# Antibody mutants against an ATP synthase epsilon chain

The target is the ATP synthase epsilon chain from an Acidobacteriota bacterium.

Target sequence: MSTTTLHLEVITPQRTVLSAQVSDLQFPSLTKGYYGILPTHTPLMTPLNDGIIFFSIGNQKKMVTVFGGFAEVGPERVTILAQESETQEQIDFNAAELEYEQALKLLKDSPNEDSVRTAQTLLDRARIRMECSGRTHSR

Starting antibody Fv, numbered sequentially along each chain: VH: QVQLVQSGAEVAKPGTSVKLSCKASGYTFTDYLMQWVKQRPGQGLEWIGTIHPGEGYIGYAQKFQGKATLTADKSSKTVYMHLSSLASEDSAVYYCARQSNGSGYGMAYWGQGTSVTVSS VL: DIVMTQSHLSMSTSLGDPVSITCKASQDIFPLVAWYQQKPGQSPRRLIYSASFRSIGVPDRFTGSGAGTDFTFTISSVQAEDLAVYYCQQVFSAPSTFGGGTKLEIK

Modelled complex:
């Protein structure tokens, strides 16, 4: 909730992508659009959908992507382990937009369920990266 | 191609129940939340609840606690909504809709709707 | 529950004119708003998600903006086929509530 801060850490096999005190934290859980601070005696570990982590540092609204991840949630700390993650500033929007267009073509040409699943995964990945780039006011 | 096909129109007497279905195809059924939405004639959209067929999570808006019950059958890729103790205010079109992958994206795919008419 | 308020129940406009529909959330929801178009007799269709991103196949004349509590949906040049009711929805937390809808009428 916005009245509480906690330590958010996002880690990939290669690096620590983000480490900060944050508020208004929401991450892409399988079952909820919002995730609050949990009690200290009942820690939670949950797999994540591919998506965007929304959070605030002070008055600044921020975003970071997560792909192939899960969360360890505690009362004052949330650790995100992900295969891939990019901060808002790290996203190459033009590259993501090209990937999106390529995935759309692949989806259109898909002949079976396996091809559709693959194409949809690529499309979702590209879309998530485009959204995280901070284009909330773009046309 | 994602498709959500809902069961046919229902006419029911007050005090009875009805079970609506929503059959999914074109995606991995167990990976996404399925949402249910009510729309009375000439009125707006009301969120009823959600089910995650893979994890078994189910959530309801407080208004629909005890009225609606959501279940899923993985083998048929079908979500069901049971409406109990039907009354005139339950007459509506009911939609199923799949949540987009990731939080915050809403519902990109909608069923065609099922009309429920409760008549005395 | 988060209340989504669309201040206008209906709006009337002329073909080719711009129109903007507003939606206000009862609390900060980041850009976590979706916009839907519902034509008479049809299921809703998502046009905009995350406040400003168009769904696949949605024409460029449909745009969205906003963050926090105040959100705007704009049709830059209204076409005859845009006759519909438009809904906002917060997708921040369950229950994922909708605005009351704004009916667009074309003169």
């Amino acid at each position: 909730m916005s009245t509480t801060t906690l330590h958010l850490e996002v880690i990939t096999p290669q690096r620590t992508v983000l480490s900060a005190q944050v508020s208004d934290l929401q991450f892409p859980s399988l079952t909820k659009g919002y995730y609050g601070i949990l009690p200290t005696h009942t820690p939670l570990m949950t797999p994540l959908n591919d998506g965007i982590i929304f959070f605030s540092i002070g008055n600044q609204k921020k975003m970071v992507t997560v792909f192939g991840g899960f969360a360890e949630v505690g009362p004052e700390r949330v650790t995100i382990l992900a295969q891939e993650s990019e901060t808002q500033e790290q996203i190459d929007f033009n590259a993501a937009e090209l990937e999106y267009e390529q995935a759309l073509k692949l989806l259109k040409d898909s002949p079976n369920e396996d091809s559709v699943r693959t194409a949809q995964t690529l499309l979702d990945r590209a879309r998530i990266r485009m959204e995280c780039s901070g284009r909330t006011h773009s046309r | 191609q994602v498709q959500l096909v809902q069961s046919g129109a229902e006419v029911a007497k007050p005090g009875t129940s009805v079970k609506l279905s929503c059959k999914a195809s074109g995606y991995t059924f167990t990976d996404y939340l399925m949402q249910w939405v009510k729309q009375r004639p000439g009125q707006g959209l009301e969120w009823i609840g959600t089910i995650h067929p893979g994890e078994g999570y189910i959530g309801y808006a407080q208004k629909f606690q005890g009225k609606a019950t959501l279940t899923a059958d993985k083998s048929s890729k079908t979500v069901y909504m049971h409406l109990s103790s039907l009354a005139s205010e339950d007459s509506a079109v009911y939609y199923c809709a799949r949540q987009s992958n990731g939080s915050g994206y809403g519902m990109a795919y909608w069923g065609q709707g099922t009309s429920v008419t409760v008549s005395s | 529950d988060i209340v989504m308020t669309q201040s206008h129940l209906s709006m009337s406009t002329s073909l080719g004119d711009p129109v903007s529909i507003t939606c206000k959330a009862s609390q900060d929801i980041f850009p976590l708003v979706a916009w839907y178009q519902q034509k008479p007799g049809q299921s809703p269709r998502r046009l905009i998600y995350s406040a400003s991103f168009r769904s696949i196949g949605v024409p460029d004349r449909f745009t969205g903006s906003g963050a926090g509590t105040d959100f705007t949906f704009t049709i830059s040049s209204v076409q005859a086929e845009d006759l519909a009711v438009y809904y906002c929805q917060q997708v921040f937390s369950a229950p994922s509530t909708f605005g009351g809808g704004t009916k667009l009428e074309i003169k």

All structures and outcomes here come from computer predictions of the interface, and none is measured.

## 1. Light S52Q

Light S52, in CDR-L2, only grazes target loop residues T136 and H137. What does a longer polar side chain do here?

Result: The mutant ranks higher than the starting design and becomes the baseline. Light Q52 hydrogen-bonds to the target backbone at R135 and H137 and rests against T136. Glutamine probably supplies the reach that serine lacks.

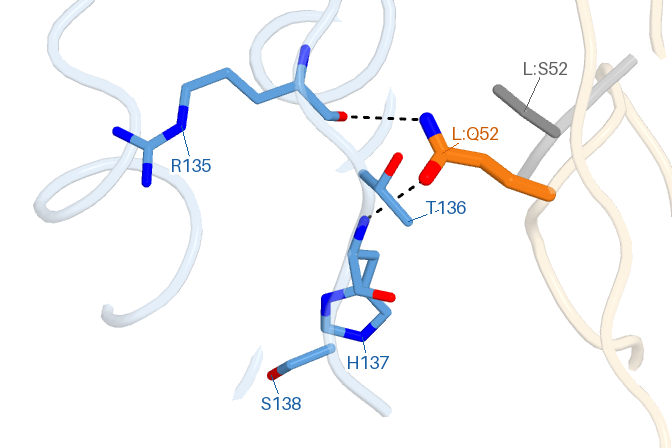
Light S52Q beside target R135, T136, H137 and S138, with the old side chain gray, the new one orange and the target's residues blue. Here and below, any dashes link polar atoms that lie close in one sampled model; the text follows the consensus of the predictions, so the two can differ.

## 2. Light S50K

Light S50, also in CDR-L2, lies against target helix residue E131 and hydrogen-bonds to it. How does a lysine fare next to this acidic partner?

Result: This is a far poorer predicted binder, and the swap is dropped. The model cannot place the antibody reliably, so any explanation is tentative. Opposite charges attract, but lysine may be too long for a spot where serine already reaches its partner.

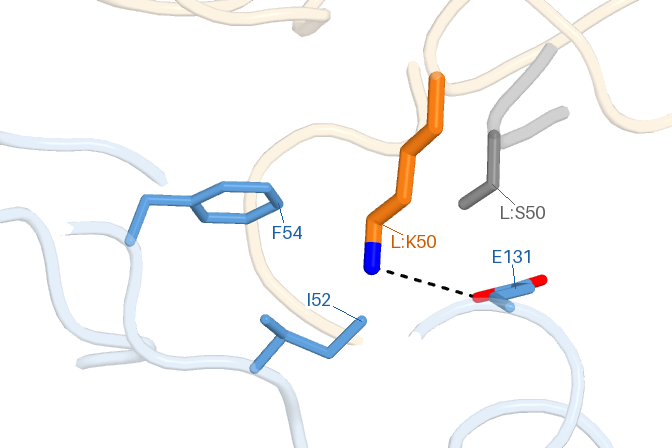
Light S50K with target I52, F54 and E131.

## 3. Light D28R + light R54W + light A94S

Light D28, in CDR-L1, forms a salt bridge with target K61. Light R54 skims target R139, and light A94 has no lasting contact. What follows from changing them together?

Result: The swaps are predicted to diminish binding sharply, and the baseline stands. No dependable pose emerges. Putting a positive charge opposite target K61 is a plausible cause, though its effect cannot be separated from the other swaps.

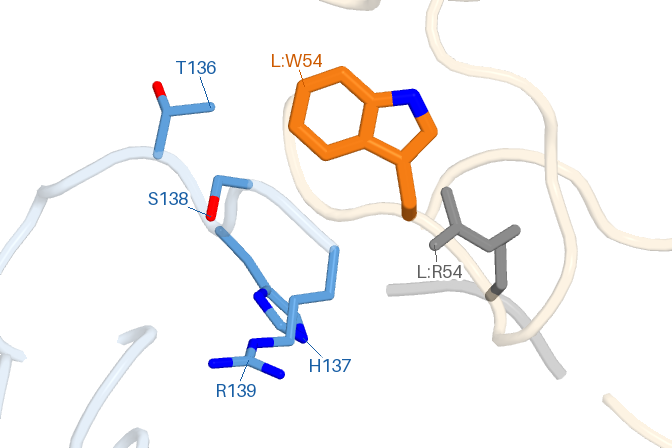
Light R54W with target T136, H137, S138 and R139.

## 4. Heavy S103P + light S96Y

Heavy S103, in CDR-H3, hydrogen-bonds to the target backbone at F27 and S29 and touches P28. Light S96 makes no regular contact with the target. What happens with a ring at each position?

Result: The mutant ranks lower and is set aside. Its pose is uncertain. Proline cannot donate hydrogen bonds and tyrosine needs much more room than serine, but this pair does not reveal whether either matters.

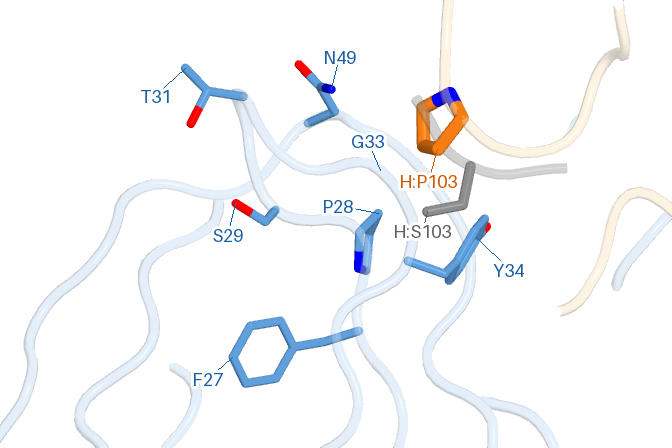
Heavy S103P with target F27, P28, S29, T31, G33, Y34 and N49.

## 5. Heavy Y57K + light Q52I + light R54G

Heavy Y57, in CDR-H2, leans on target K32. Light Q52 bonds to the target backbone at R135 and H137 and touches T136, while light R54 brushes target R139. How does this combination compare?

Result: It ranks far below the baseline, which is kept. There is no trustworthy pose to inspect. Isoleucine cannot make glutamine's side-chain hydrogen bonds, and the new lysine could repel target K32, so several causes are possible.

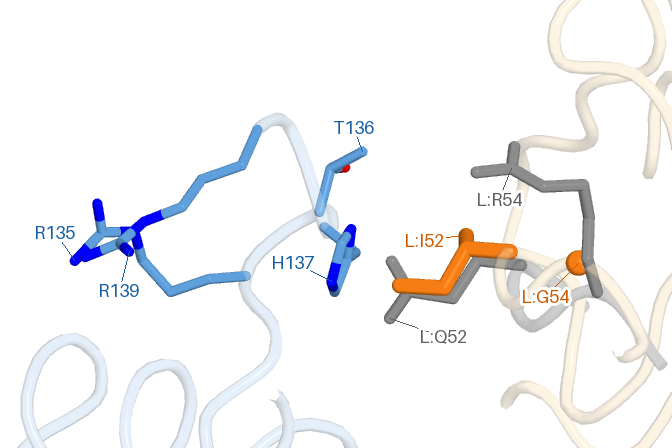
Light Q52I and light R54G with target R135, T136, H137 and R139.

## 6. Heavy N101R + heavy G102V + heavy Y105D

These CDR-H3 residues make only glancing contacts: heavy N101 with target D124, heavy G102 with target N49, and heavy Y105 with target I128 and E131. What do charged side chains and a valine do here?

Result: The mutant is a better predicted binder, and all its swaps enter the baseline. Heavy R101 forms a salt bridge with target D124 and a hydrogen bond to T121. Heavy V102 nestles against target D124 and I128, and heavy D105 pairs with target R127, though it also sits near the like-charged D124.

Elsewhere, light Q52 loses its bond to target R135, and light F92 its backbone bond to target Q26. A closer match to the helix's mix of charged and greasy side chains probably outweighs these losses, but no single swap can take the credit.

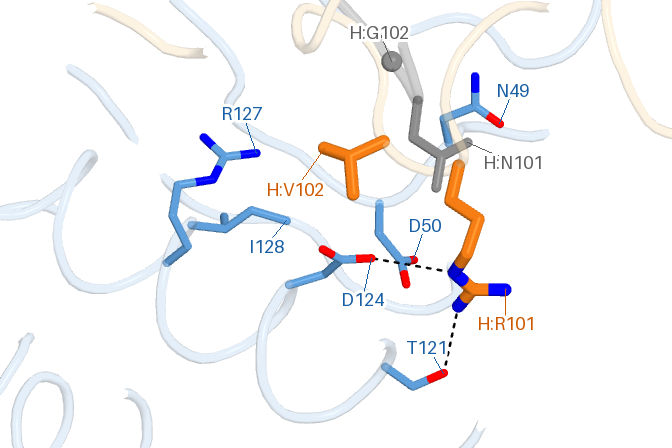
Heavy N101R and heavy G102V with target N49, D50, T121, D124, R127 and I128.

## 7. Light P31F + light A94R

Light P31, in CDR-L1, rests on target E131, and light A94, in CDR-L3, is just within reach of target Y34. What is the effect of larger side chains at both?

Result: The pair is predicted to boost binding and is carried forward. Light F31 keeps the contact with target E131 and spreads onto the strand residues I52, F54 and M63. Light R94 hydrogen-bonds to the backbone of target K32. Covering a hydrophobic patch with an aromatic ring is a likely benefit, although the arginine may contribute too.

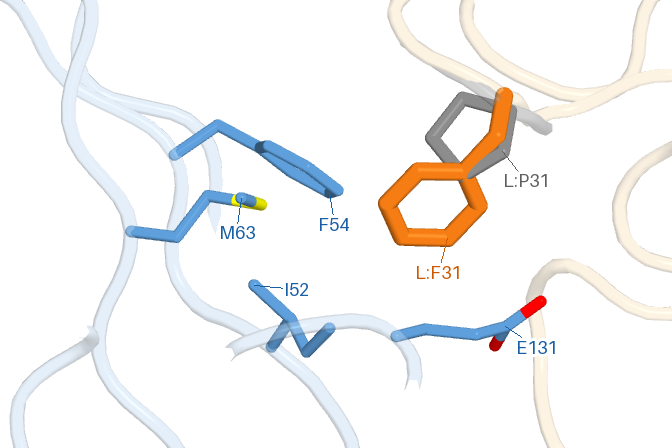
Light P31F with target I52, F54, M63 and E131.

## 8. Heavy R101S + heavy D105E

Heavy R101 lies along target Q120 and forms a salt bridge with D124, while heavy D105 forms one with target R127. What if the first is shortened and the second lengthened?

Result: The mutant is a poorer predicted binder, so both swaps are discarded. Heavy S101 offers target D124 a hydrogen bond in place of the salt bridge. Heavy E105 still pairs with target R127 but comes close to the negative E131. Either weaker attraction or the new repulsion could account for the drop.

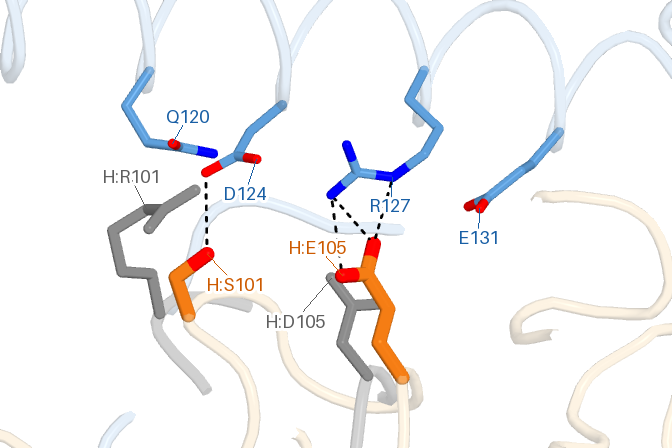
Heavy R101S and heavy D105E with target Q120, D124, R127 and E131.

## 9. Heavy L33N + heavy S103P + light F92I

Heavy L33, in CDR-H1, grazes the target loop from T31 to G33. Heavy S103 now touches target Y34 and hydrogen-bonds to N49, and light F92 sits against target Q26 and F54. How does this set fare?

Result: It ranks higher and becomes the new baseline. Heavy N33 hydrogen-bonds to the backbone of target T31, heavy P103 fits against target P28, G33, Y34 and N49, and light I92 meets target Y34. A snugger fit around this loop seems to offset a change at heavy R101, which loses its bridge to target D124 and lies near the positive R117.

Heavy S103P also appears in the lower-ranking mutant 4. The difference may lie in the accompanying swaps or in the CDR-H3 residues changed since then.

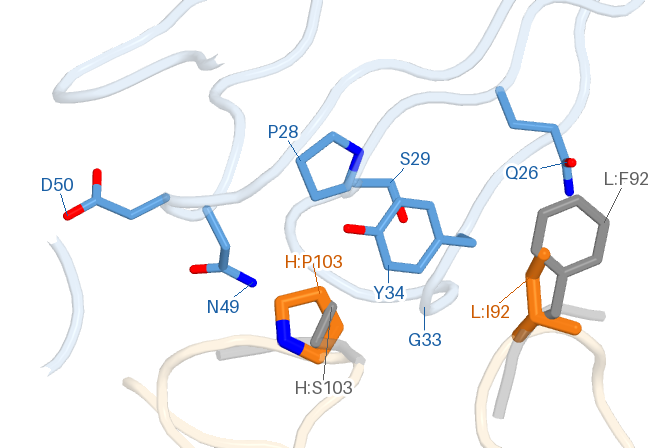
Heavy S103P and light F92I with target Q26, P28, S29, G33, Y34, N49 and D50.

## 10. Heavy R101E

Heavy R101 sits close to target R117, which carries the same charge. What does reversing the antibody's charge do?

Result: The swap is predicted to diminish binding, and arginine stays. Heavy E101 gains no salt bridge with target R117 and instead lies near the negative D124. With both charges present on this helix, the reversal appears to exchange one repulsion for a costlier one.

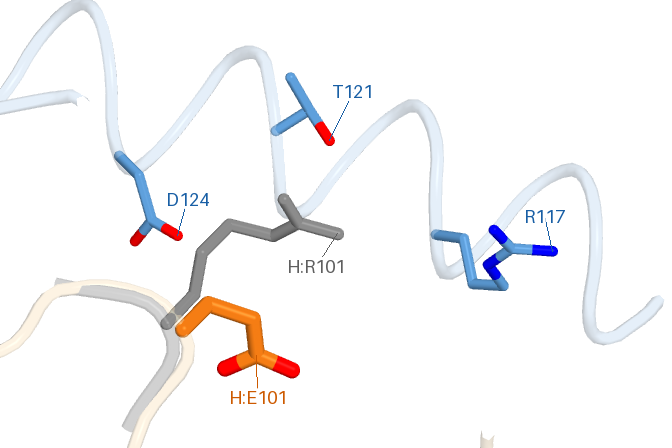
Heavy R101E with target R117, T121 and D124.

## 11. Heavy G104D + light D28L + light F31I

Heavy G104 hardly meets target Y34. Light D28 holds its salt bridge with target K61, and light F31 covers target I52, F54, M63 and E131. What comes of these swaps together?

Result: The mutant ranks much lower and is not kept. Heavy D104 contacts target Y34, light L28 touches target K61 without a charge to pair with it, and light I31 retains only target E131. Losing the salt bridge and uncovering the hydrophobic patch probably both count, and replacing a flexible glycine could strain CDR-H3.

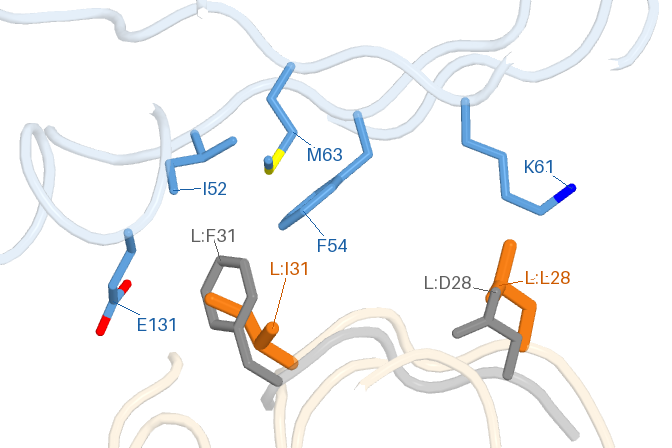
Light F31I and light D28L with target I52, F54, K61, M63 and E131.

## 12. Heavy Y57K

Heavy Y57 lies against target T31 and K32. What does the lysine swap from mutant 5 do by itself?

Result: It gives a much poorer predicted binder, leaving the baseline unchanged. The antibody adopts a different pose, in which heavy K57 has no stable target contact. The tyrosine ring likely helps seat the target loop, whereas lysine lacks a flat face and shares the charge of target K32.

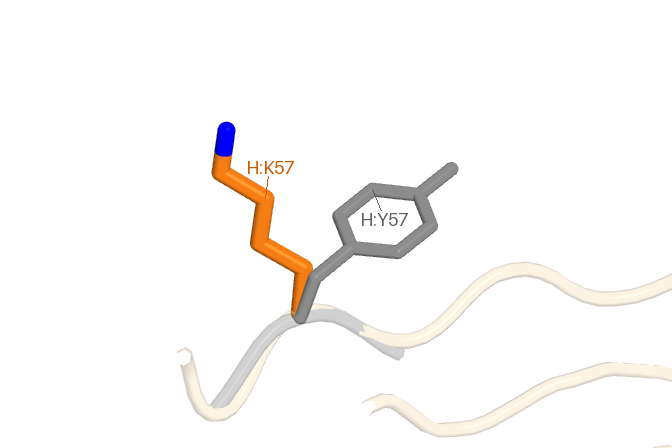
Heavy Y57K, with the old binder laid onto the new pose and no target residue near enough to draw.

## 13. Heavy G26L + heavy Y57K + light S50R

Heavy G26 brushes target E113, heavy Y57 rests on target T31 and K32, and light S50 hydrogen-bonds to target E131. How does heavy Y57K fare in this company?

Result: The combination is predicted to diminish binding greatly and is dropped. The pose changes again. Light R50 pairs with target E99, touches L122 and lies near the positive R125. Heavy K57 approaches the like-charged target R117, and heavy L26 just reaches target Q83. Since heavy Y57K alone causes a large drop, this mutant says little about the other swaps.

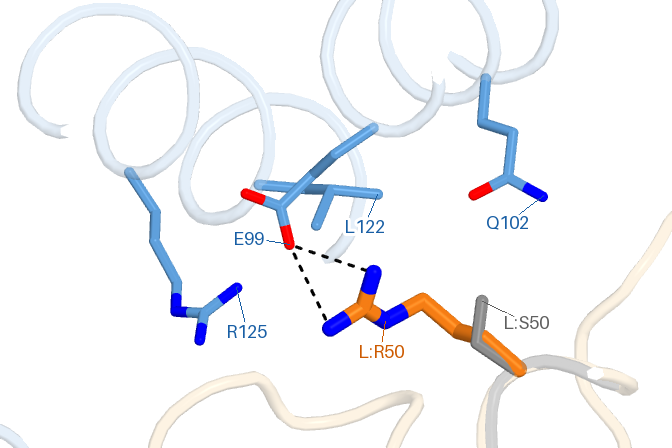
Light S50R with target E99, Q102, L122 and R125, the old binder laid onto the new pose.

## 14. Light F53K

Light F53, in CDR-L2, is in contact with target Y100, R127, M130, E131 and H137. What happens when lysine replaces its ring?

Result: The mutant ranks far lower, and phenylalanine is retained. Light K53 touches only target R127, itself positive. The loss of broad aromatic packing is the likely cause, and a restored salt bridge between heavy R101 and target D124 does not make up for it.

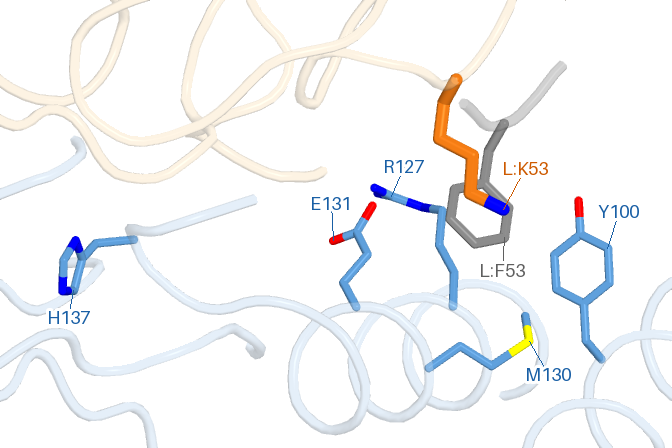
Light F53K with target Y100, R127, M130, E131 and H137.

## What does this target want from a binder?

The best design is mutant 9, a far better predicted binder than the start, with a confidently modelled interface. It carries heavy L33N + N101R + G102V + S103P + Y105D and light P31F + S52Q + F92I + A94R.

Final sequences: VH: QVQLVQSGAEVAKPGTSVKLSCKASGYTFTDYNMQWVKQRPGQGLEWIGTIHPGEGYIGYAQKFQGKATLTADKSSKTVYMHLSSLASEDSAVYYCARQSRVPGDGMAYWGQGTSVTVSS VL: DIVMTQSHLSMSTSLGDPVSITCKASQDIFFLVAWYQQKPGQSPRRLIYSAQFRSIGVPDRFTGSGAGTDFTFTISSVQAEDLAVYYCQQVISRPSTFGGGTKLEIK

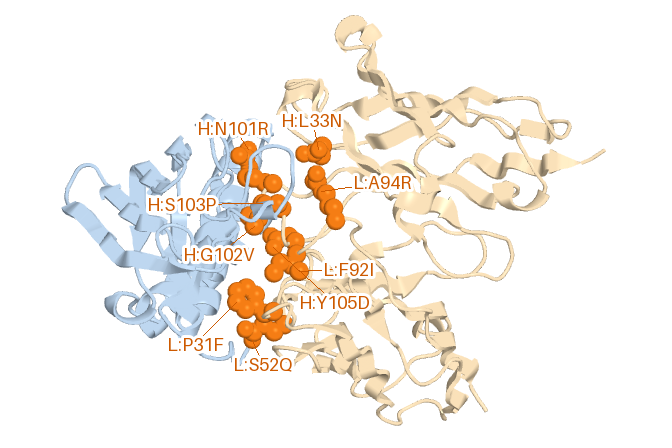
The whole final complex, with the target pale blue, the binder pale orange and side chains that differ from the start as orange spheres.

The predictions favor aromatic rings at heavy 57, against target T31 and K32, and at light 53, against the surface around target Y100 and M130. They also favor a small polar serine at light 50 beside target E131, and a longer glutamine at light 52 to reach the target backbone at H137. Each of these preferences is supported by a single swap.

Other preferences rest on combined swaps and are less certain. The target's I52, F54 and M63 patch appears to suit phenylalanine at light 31, and target K61 an aspartate at light 28. The target helix from D124 to I128 is matched by valine at heavy 102 and aspartate at heavy 105, with arginine alongside at heavy 101. Around target P28 to Y34, the favored design uses proline at heavy 103 and isoleucine at light 92 for packing, with asparagine at heavy 33 and arginine at light 94 bonding to the backbone.

The predictions argue against lysine at heavy 57, light 50 or light 53, and against glutamate at heavy 101. More tentatively, they disfavor giving up the negative charge at light 28 or the ring at light 31. A nearby opposite charge on the target is not enough to justify a swap, because the side chain must also fit the space and suit its other neighbors.